# A nanobody against an ArsR-family regulator from Ralstonia syzygii

The surface covered by the binder was mostly helical, drawn from both ends of the target sequence and supplemented by a few strand and loop residues. It offered a mixture of charged, polar and aliphatic side chains. The target was an ArsR-family transcriptional regulator from Ralstonia syzygii, possibly one domain of it, and the binder was a 112-residue nanobody.

Target sequence: MPENLRAARLCHDHLAGQLGTDVSARLLERGWIVRHDDAHTAYDVTAAGERAFAVIGIDVTALRGARRRFAYGCMDWSERRPHLAGALGAALAERCLALGWLARQKHSRALTLTDAGVAGLRAWLVSE

Starting nanobody: EVQLVESGGGLVQAGGSLRLSCVASGIDVIKHNLAWYRQPPGNERDWVATIGLFGIKYADSVKGRFTVSRDNAKNTLYLQMNSLEPEDTATYYCWDKNSRIWGQGTLVTVSS

Folding the sequences together gives this model.
């Protein structure tokens, strides 16, 4: 797999690659998403997670009501770690693009992490 | 082409300090998951610390004594090593997880 695709890409509509798996791992580490009762790969969002997602404009309650699976870990082929998929994963990818944190590369599924994205993701995922 | 070049190794007495540097080219250090590993004489490489976009993690054996940092302007990863012990004697390598490139290593010898 080309290095730019390994670094960050869309898997359908959610974040994958080194960035996508790092974001997913950080969400778990923050306790914003948690593994559901050994329901294999399914995730729940905690009360703290709902508030955190709202900060970047994601309405978790609305996503729970959507037709598609809410949130689950999808095994990332290149990283051999899960990335966040489902309605929540798609909403996160869309918000990162809309905020200018990520940009699509022409004629590719690869994503560019912008300087705004470094600052924004750190402010969101690292700060207290 | 990705290159990582370590420096700052040497001989130091137990209880002393050293700062290792890893100068990177071909990558932006602030966008990558970077790590320090060490290889004691006659042993395998052991993980020391990782610095990524969202945080820093340390091996239990170095926690509280070692500090990882980055200087974006110099595109350099640092390892500040304090309270050094003879068991810290090793060749220290920096590693970029994203490109899977290793540096050449720098030798640290801690004498009692």
């Amino acid at each position: 797999m080309p290095e730019n695709l390994r670094a960050a890409r869309l898997c359908h509509d959610h974040l994958a690659g080194q960035l996508g798996t790092d974001v997913s791992a950080r969400l778990l580490e923050r306790g914003w998403i948690v593994r559901h009762d050994d329901a294999h790969t399914a995730y729940d969002v905690t009360a703290a997670g709902e508030r955190a997602f709202a900060v970047i404009g994601i309405d978790v309650t609305a996503l729970r009501g959507a037709r598609r699976r809410f949130a689950y870990g999808c095994m990332d082929w290149s990283e051999r770690r899960p990335h966040l998929a489902g309605a929540l994963g798609a909403a996160l990818a869309e918000r990162c693009l809309a905020l200018g944190w990520l940009a699509r590369q022409k004629h590719s599924r690869a994503l560019t992490l912008t300087d705004a994205g470094v600052a924004g993701l750190r402010a969101w995922l690292v700060s207290e | 082409e990705v290159q990582l070049v370590e420096s700052g190794g040497g001989l130091v007495q137990a209880g002393g300090s050293l700062r290792l540097s890893c100068v990177a080219s071909g990558i932006d250090v602030i966008k990558h998951n970077l790590a320090w590993y060490r290889q004691p004489p006659g042993n395998e490489r052991d993980w020391v610390a990782t610095i990524g976009l969202f945080g820093i993690k340390y091996a239990d054996s170095v926690k509280g004594r070692f500090t990882v940092s980055r200087d974006n302007a110099k595109n350099t990863l640092y390892l500040q090593m304090n309270s050094l012990e003879p068991e810290d004697t090793a060749t220290y390598y920096c590693w970029d997880k994203n490109s899977r490139i290793w540096g050449q290593g720098t030798l640290v010898t801690v004498s009692s």

Every structure and every verdict on binding here came from computation, not from experiment. At each step, a script placed mutations on the template, the best design up to that point, and the variant was compared with it. All mutations were in the binder's three recognition loops, CDR1 to CDR3. Residues are numbered sequentially along each chain, not by an antibody scheme.

## Step 1. p.Leu53Trp and p.Lys57Arg

Both mutations lay in CDR2. Leu53 had rested against the target's Val118 and Arg122, with a backbone hydrogen bond to the latter, while Lys57 had formed a salt bridge with the target's Glu29.

The variant came out behind in the prediction and was dropped. No reliable binding geometry emerged. Arginine preserved the positive charge, so the bulky indole was the more obvious suspect, but the two effects could not be separated.

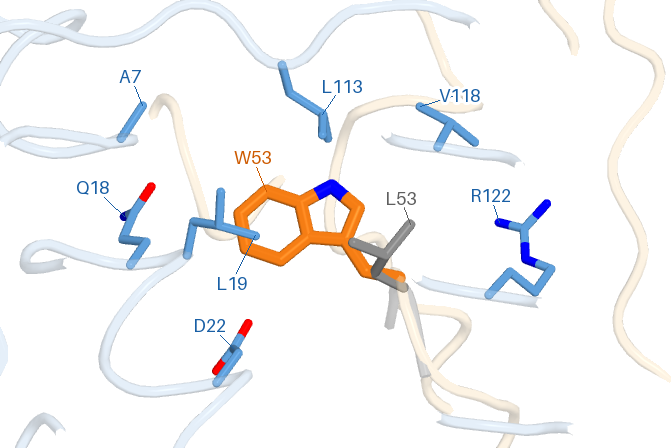
The p.Leu53Trp site, with the old side chain in gray, the new one in orange and target residues, including Leu19, Val118 and Arg122, in blue. In every panel, a dashed line is a polar contact in that particular model; the text goes by what most predictions agree on, which may be fewer bonds.

## Step 2. p.Lys31Ser and p.Phe54Leu

Lys31 in CDR1 had touched three target residues, through a hydrogen bond to the Leu113 backbone, a salt bridge with Asp115 and packing on Val118. Phe54 in CDR2 had lain against the target's Asp22, Val23, Arg26, Leu121, Leu125 and Val126.

Predicted affinity fell sharply, and the template stayed. The variant could not be placed with confidence. Serine lacks lysine's reach and charge, and leucine lacks a broad aromatic face, so either mutation might have removed an anchor.

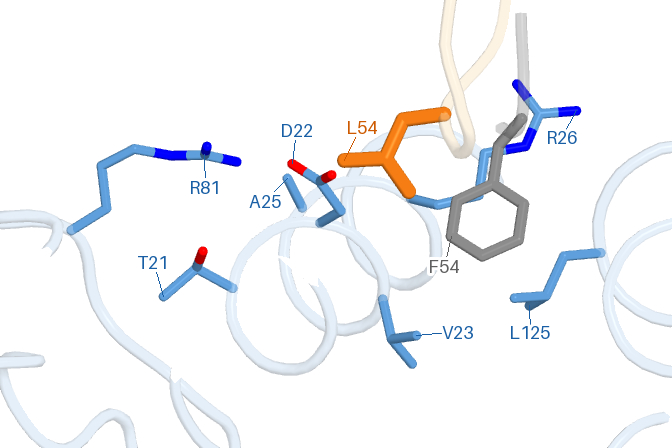
The p.Phe54Leu variant laid onto the earlier pose, near the target's Asp22, Val23, Arg26 and Leu125.

## Step 3. p.Lys97Arg and p.Ser99Thr

In CDR3, Lys97 had sat near the like-charged Arg81 of the target, and Ser99 had only grazed the target's Glu3.

This pair was superior by the score and became the template. Arg97 remained near Arg81 but gained a salt bridge with the target's Asp22 and a backbone hydrogen bond with its Gln18. Thr99 packed on Glu3, and the binder's Lys31 added packing on the target's Leu113. Arginine's broad charged group and threonine's extra methyl could each have helped, and neither earned sole credit.

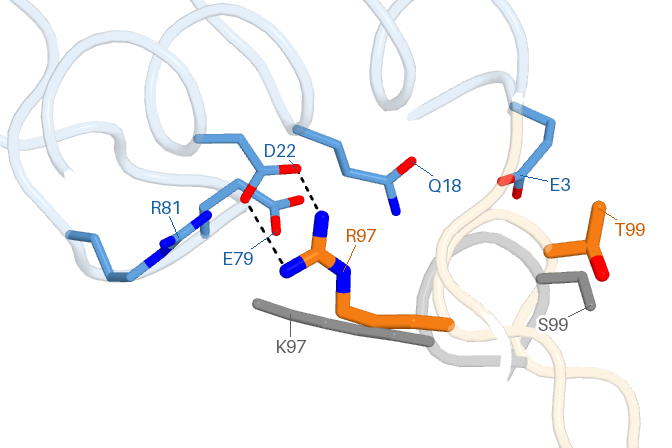
The p.Lys97Arg and p.Ser99Thr sites with the target's Glu3, Gln18, Asp22 and Arg81.

## Step 4. p.Asn98Gly and p.Thr99Ile

These CDR3 neighbors had both packed on the target, Asn98 on Gln18 and Thr99 on Glu3.

The predicted effect was negative, so neither mutation was kept. Ile99 still met Glu3, but Gly98 offered only a backbone hydrogen bond with the target's Arg6, and the binder's Arg97 lost its backbone bond to Gln18. Removing a side chain may have cost packing and loosened the loop, although isoleucine could have contributed.

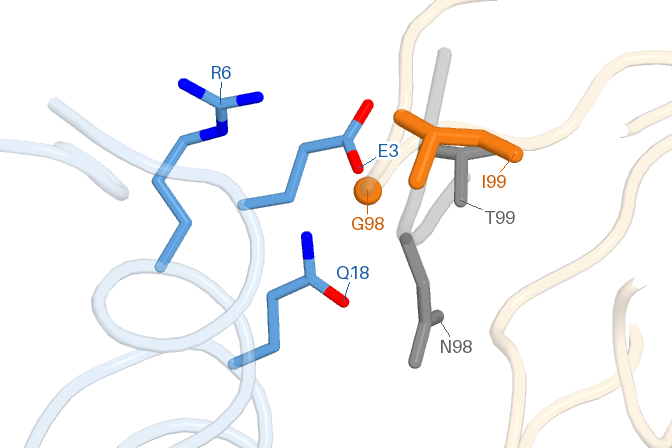
The p.Asn98Gly and p.Thr99Ile sites beside the target's Glu3, Arg6 and Gln18.

## Step 5. p.Leu53Ser

In this template, Leu53 of CDR2 had packed on the target's Arg122 and joined it through a backbone hydrogen bond.

Serine came out far behind in the prediction, with no dependable pose, and was discarded. Because it could in principle make the same backbone bond, the result suggested that the nonpolar bulk of leucine mattered.

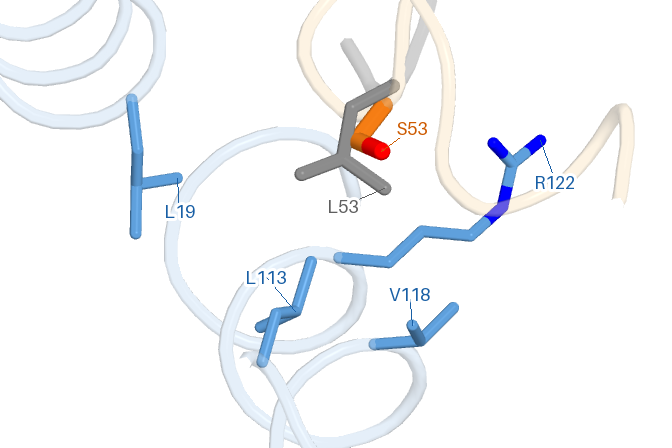
The p.Leu53Ser site with the target's Leu19, Leu113, Val118 and Arg122.

## Step 6. p.Ile30Asn

Ile30 in CDR1 had made a hydrophobic contact with the target's Val118.

Predicted affinity rose, and Asn30 entered the template. It formed hydrogen bonds with the target's Arg122, one involving backbone. Elsewhere, the binder gave up packing of Lys31 on Leu113, packing of Leu53 on Arg122 and the backbone bond from Arg97 to Gln18. A compact amide, whose carbonyl can accept hydrogen bonds from arginine, apparently outweighed those losses.

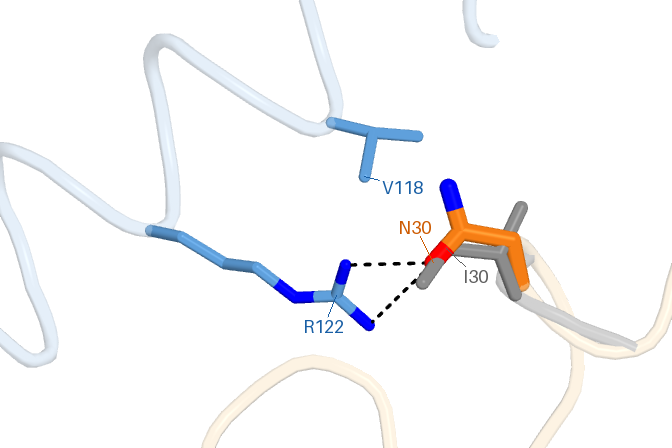
The p.Ile30Asn site next to the target's Val118 and Arg122.

## Step 7. p.Leu53Pro and p.Arg100His

Leu53 in CDR2 had packed on the target's Val118 and kept its backbone bond with Arg122. Arg100 in CDR3 had leaned on the target's Arg6 despite their shared charge.

The variant was greatly inferior by the score and was set aside, having yielded no trustworthy arrangement. Proline restricts the backbone and lacks an amide hydrogen, so it may have distorted CDR2. The share owed to histidine remained unknown.

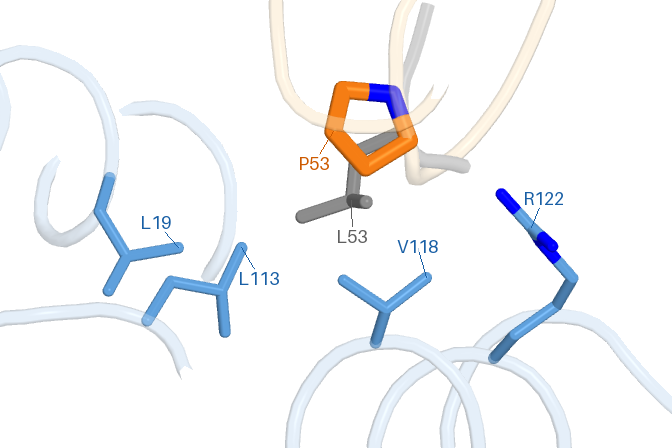
The p.Leu53Pro site among the target's Leu19, Leu113, Val118 and Arg122.

## Step 8. p.Asn30Trp

Asn30 in CDR1 had been hydrogen-bonded to the target's Arg122.

With tryptophan, predicted affinity fell, and asparagine was retained. Trp30 packed on the target's Asp115 and Val118 but kept only the backbone bond with Arg122. The binder's Asn98 also lost a hydrogen bond to the target's Gln18, while its Asp28 no longer lay near the like-charged Asp115. Added surface seemed a poor exchange for the polar contacts.

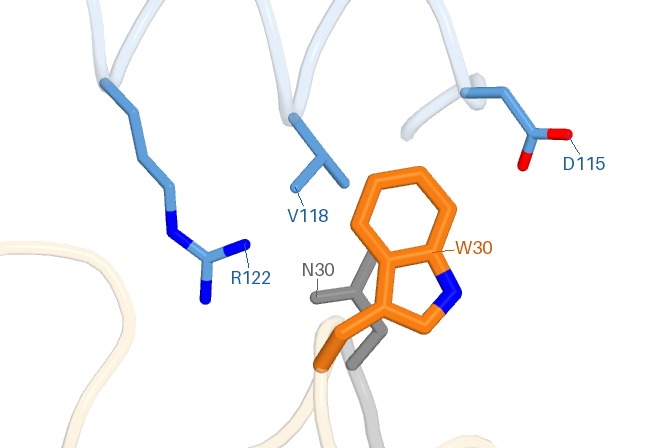
The p.Asn30Trp site with the target's Asp115, Val118 and Arg122.

## Step 9. p.Asn33Leu

Asn33 in CDR1 had formed a hydrogen bond with the target's Asp22.

The predicted effect was strongly negative, leaving the template unchanged. No convincing complex was obtained. Leucine is similar in size to asparagine, but its side chain cannot donate a hydrogen bond, and it probably made a poor neighbor for the carboxylate.

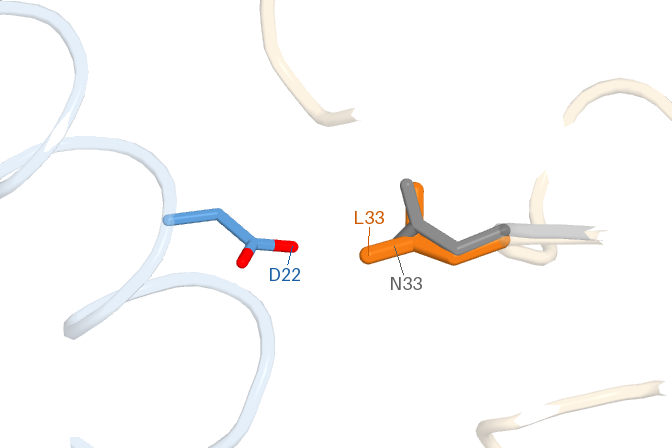
The p.Asn33Leu variant laid onto the earlier pose, beside the target's Asp22.

## Step 10. p.His32Arg and p.Thr99Ser

His32 in CDR1 had made no lasting contact with the target. Thr99 in CDR3 had, in this template, only brushed the target's Glu3.

The prediction was essentially level, and the template stood. Arg32 formed a salt bridge with Glu3, and Ser99 lightly touched the target's Glu3 and Arg6. However, the binder's Asp96 now lay near the like-charged Glu3, and its Asn98 lost a backbone bond with the target's Gln18. Gains and losses may have cancelled.

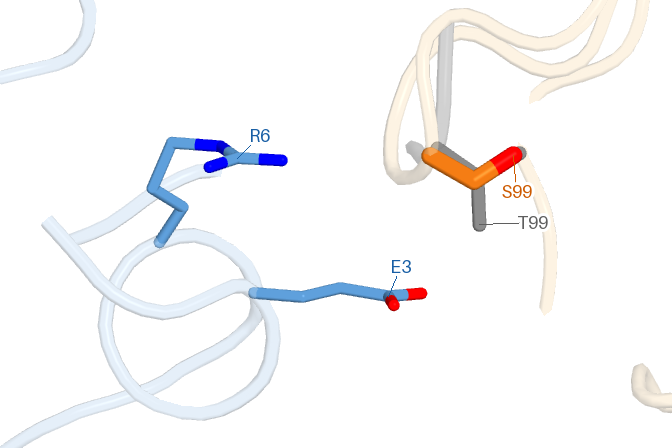
The p.Thr99Ser site near the target's Glu3 and Arg6.

## Step 11. p.Asn98Tyr

Asn98 in CDR3 had engaged the target's Gln18 through packing and hydrogen bonds, one involving backbone.

Tyrosine proved inferior by the score and was not carried forward. It packed on Gln18 and made a backbone bond with the target's Arg6, but the hydrogen bonds to Gln18 disappeared. The ring apparently supplied too little new packing to compensate.

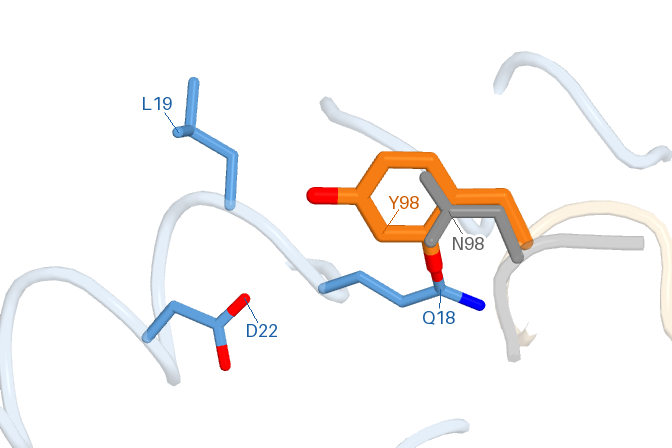
The p.Asn98Tyr site with the target's Gln18, Leu19 and Asp22.

## Step 12. p.Asn30His and p.Arg100Pro

Asn30 in CDR1 had held the target's Arg122 by hydrogen bonds, and Arg100 in CDR3 had rested on the target's like-charged Arg6.

Predicted affinity dropped steeply, so both mutations were abandoned. His30 scarcely reached Arg122, and Pro100 had no persistent partner. Two like-charge pairings vanished, the one at Arg6 and that of the binder's Asp28 with the target's Asp115, yet this did not rescue the variant. Lost hydrogen bonds, a constrained CDR3 or both could have been responsible.

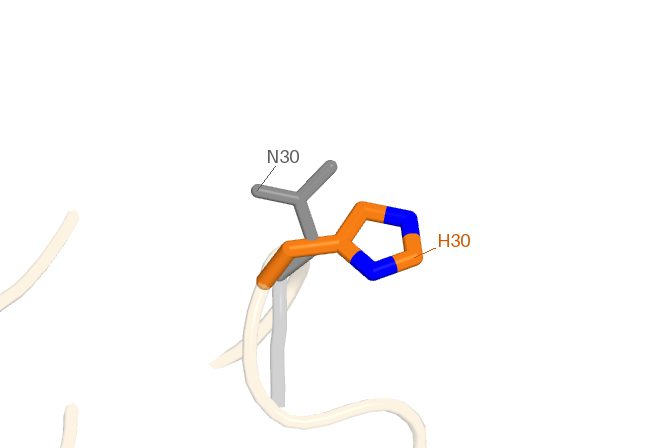
The p.Asn30His site, with the old binder laid onto the new pose and no target residue near enough to draw.

## Step 13. p.Asn98Leu

This CDR3 mutation again replaced the amide that had packed on and hydrogen-bonded to the target's Gln18.

Leucine came out ahead in the prediction and was adopted into the template. It packed on the target's Arg6, Ala7 and Gln18, with a backbone bond to Arg6. The binder's Arg97 gained packing and a hydrogen bond with Gln18, while its Arg100 stopped packing on Arg6. Glycine and tyrosine had also made the Arg6 backbone bond, so the advantage more likely lay in leucine's fit against Ala7 and the methylene groups of Arg6 and Gln18.

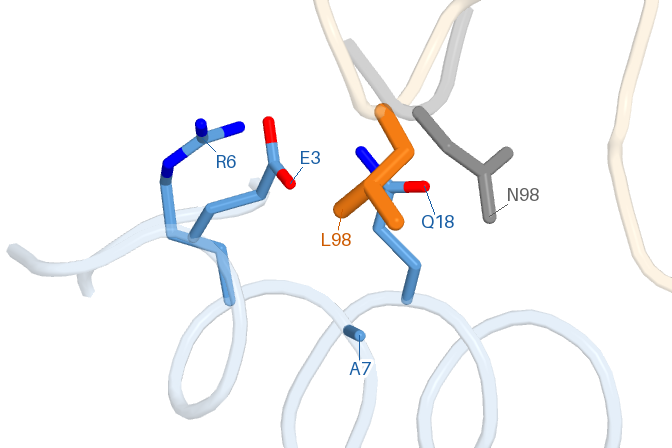
The p.Asn98Leu site among the target's Glu3, Arg6, Ala7 and Gln18.

## Step 14. p.Arg97Lys

Arg97 in CDR3 had packed on and hydrogen-bonded to the target's Gln18, forming a salt bridge with its Asp22 while lying near its Arg81.

The predicted effect was about neutral, and arginine stayed. Lys97 retained the Gln18 packing and the proximity to Arg81, lost the hydrogen bond, and paired with the target's Glu79 instead of Asp22. In this setting, either long cation seemed able to find an acidic partner.

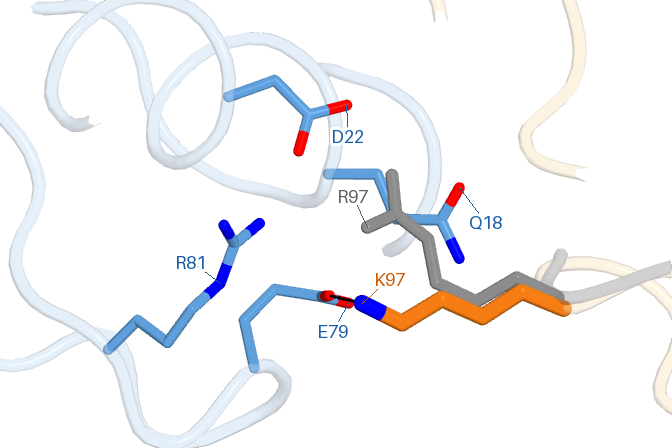
The p.Arg97Lys site with the target's Gln18, Asp22, Glu79 and Arg81.

## Step 15. p.Leu53Phe

Leu53 in CDR2 had packed on the target's Val118 and shared a backbone hydrogen bond with its Arg122.

Phenylalanine finished behind in the prediction, and leucine remained. Yet Phe53 kept the backbone bond and packed more widely, on the target's Leu19, Leu113, Val118, Leu121 and Arg122. The binder's Arg97 exchanged its Gln18 hydrogen bond for a salt bridge with the target's Glu79. These contacts did not readily explain the decline, though the ring may have shifted the binder's seating.

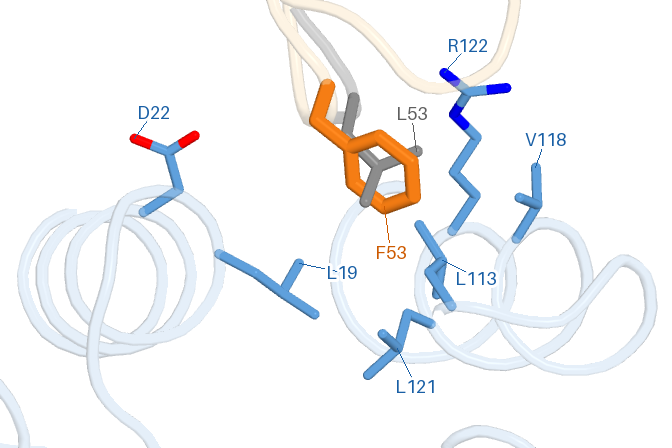
The p.Leu53Phe site with the target's Leu19, Leu113, Val118, Leu121 and Arg122.

## Step 16. p.Gly52Ser and p.Arg100Lys

Gly52 in CDR2 had made only glancing contact with the target's Arg122, and Arg100 in CDR3 had stood near the target's Arg6.

By the score, the pair was inferior, and it was not retained. Ser52 had no stable contact, and Lys100 preserved the like-charge pairing. The binder's Leu53 gained packing on the target's Leu121 and Arg122, while its Arg97 again traded the Gln18 hydrogen bond for the Glu79 salt bridge. The contacts left the cause unclear.

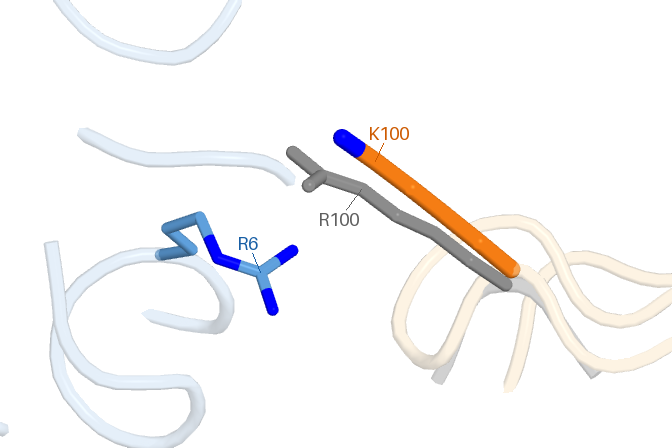
The p.Arg100Lys site beside the target's Arg6.

## Step 17. p.Asn30Phe and p.Asn33Arg

Within CDR1, Asn30 had hydrogen-bonded to the target's Arg122, whereas Asn33 had by now only skimmed the target's Asp22.

Predicted affinity declined, and the template was kept. Phe30 found no regular partner. Arg33 formed a salt bridge with Asp22 but also approached the target's positive Arg81. The binder's Leu53 shifted its packing from Val118 to Arg122, and its Arg97 left Gln18 and paired with Glu79. Lost hydrogen bonds and crowded positive charges were both plausible costs.

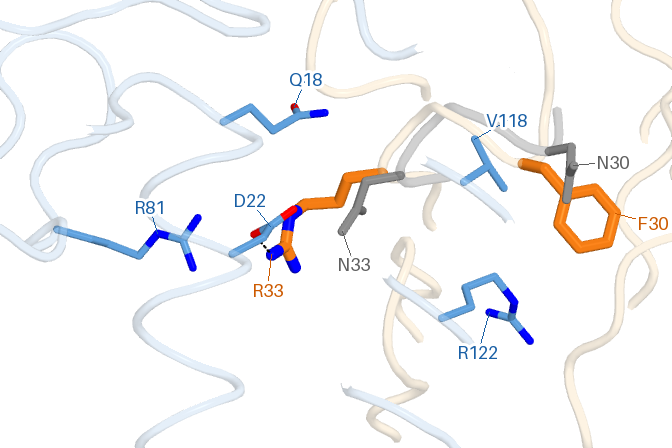
The p.Asn30Phe and p.Asn33Arg sites with the target's Gln18, Asp22, Arg81, Val118 and Arg122.

## Step 18. p.Phe54Asp

Phe54 in CDR2 had still occupied the patch formed by the target's Asp22, Val23, Arg26, Leu121, Leu125 and Val126.

Aspartate fell far behind in the prediction and was discarded. The modelled complex was too uncertain to assign contacts. The mutation probably removed extensive hydrophobic packing while presenting a carboxylate to aliphatic residues and the like-charged Asp22.

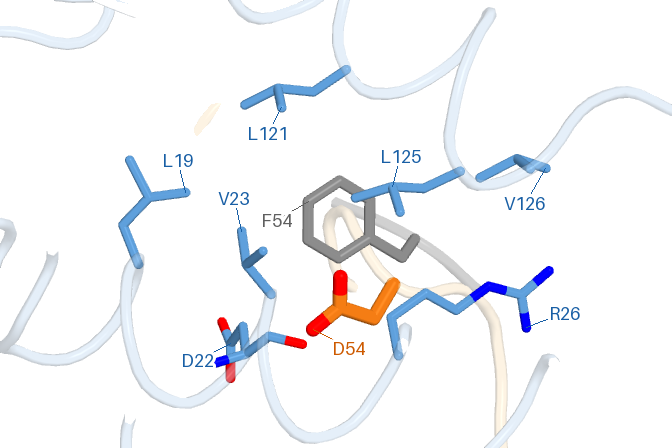
The p.Phe54Asp variant laid onto the earlier pose, near the target's Asp22, Val23, Arg26, Leu121, Leu125 and Val126.

## The resulting design

The best design was the template established at step 13, carrying p.Ile30Asn, p.Lys97Arg, p.Asn98Leu and p.Ser99Thr. It came out far ahead of the starting nanobody in the prediction, with a confidently modelled interface.

Final nanobody: EVQLVESGGGLVQAGGSLRLSCVASGIDVNKHNLAWYRQPPGNERDWVATIGLFGIKYADSVKGRFTVSRDNAKNTLYLQMNSLEPEDTATYYCWDRLTRIWGQGTLVTVSS

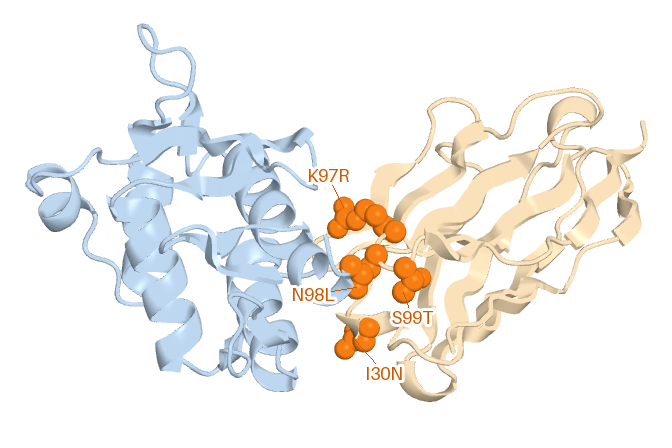
The whole final complex, with the target in pale blue, the binder in pale orange and the side chains that differ from the start as orange spheres.

## What the predictions favored on this target

In CDR2, the predictions favored a hydrophobic anchor: Phe54 against the target's Val23, Leu121, Leu125 and Val126, with the medium-sized Leu53 against its Val118. Around this anchor they favored matched polar groups, notably Asn30 at the target's Arg122 and Asn33 near its Asp22. The binder's Lys31 and Lys57 kept salt bridges with the target's Asp115 and Glu29, though neither was tested alone.

In CDR3, they favored Leu98 against the target's Arg6, Ala7 and Gln18, and accepted arginine or lysine at position 97 near its Asp22 and Glu79. The binder's Thr99 packed on the target's Glu3, but its separate value was not established.

On the evidence of single mutations, the binder substitutions to avoid were serine or phenylalanine at 53, aspartate at 54, leucine at 33, tryptophan at 30 and tyrosine at 98. Proline at 53 or 100 was suspect, but appeared only in pairs. Overall, the predictions favored side chains of fitting size and polarity over those that merely touched more of the target.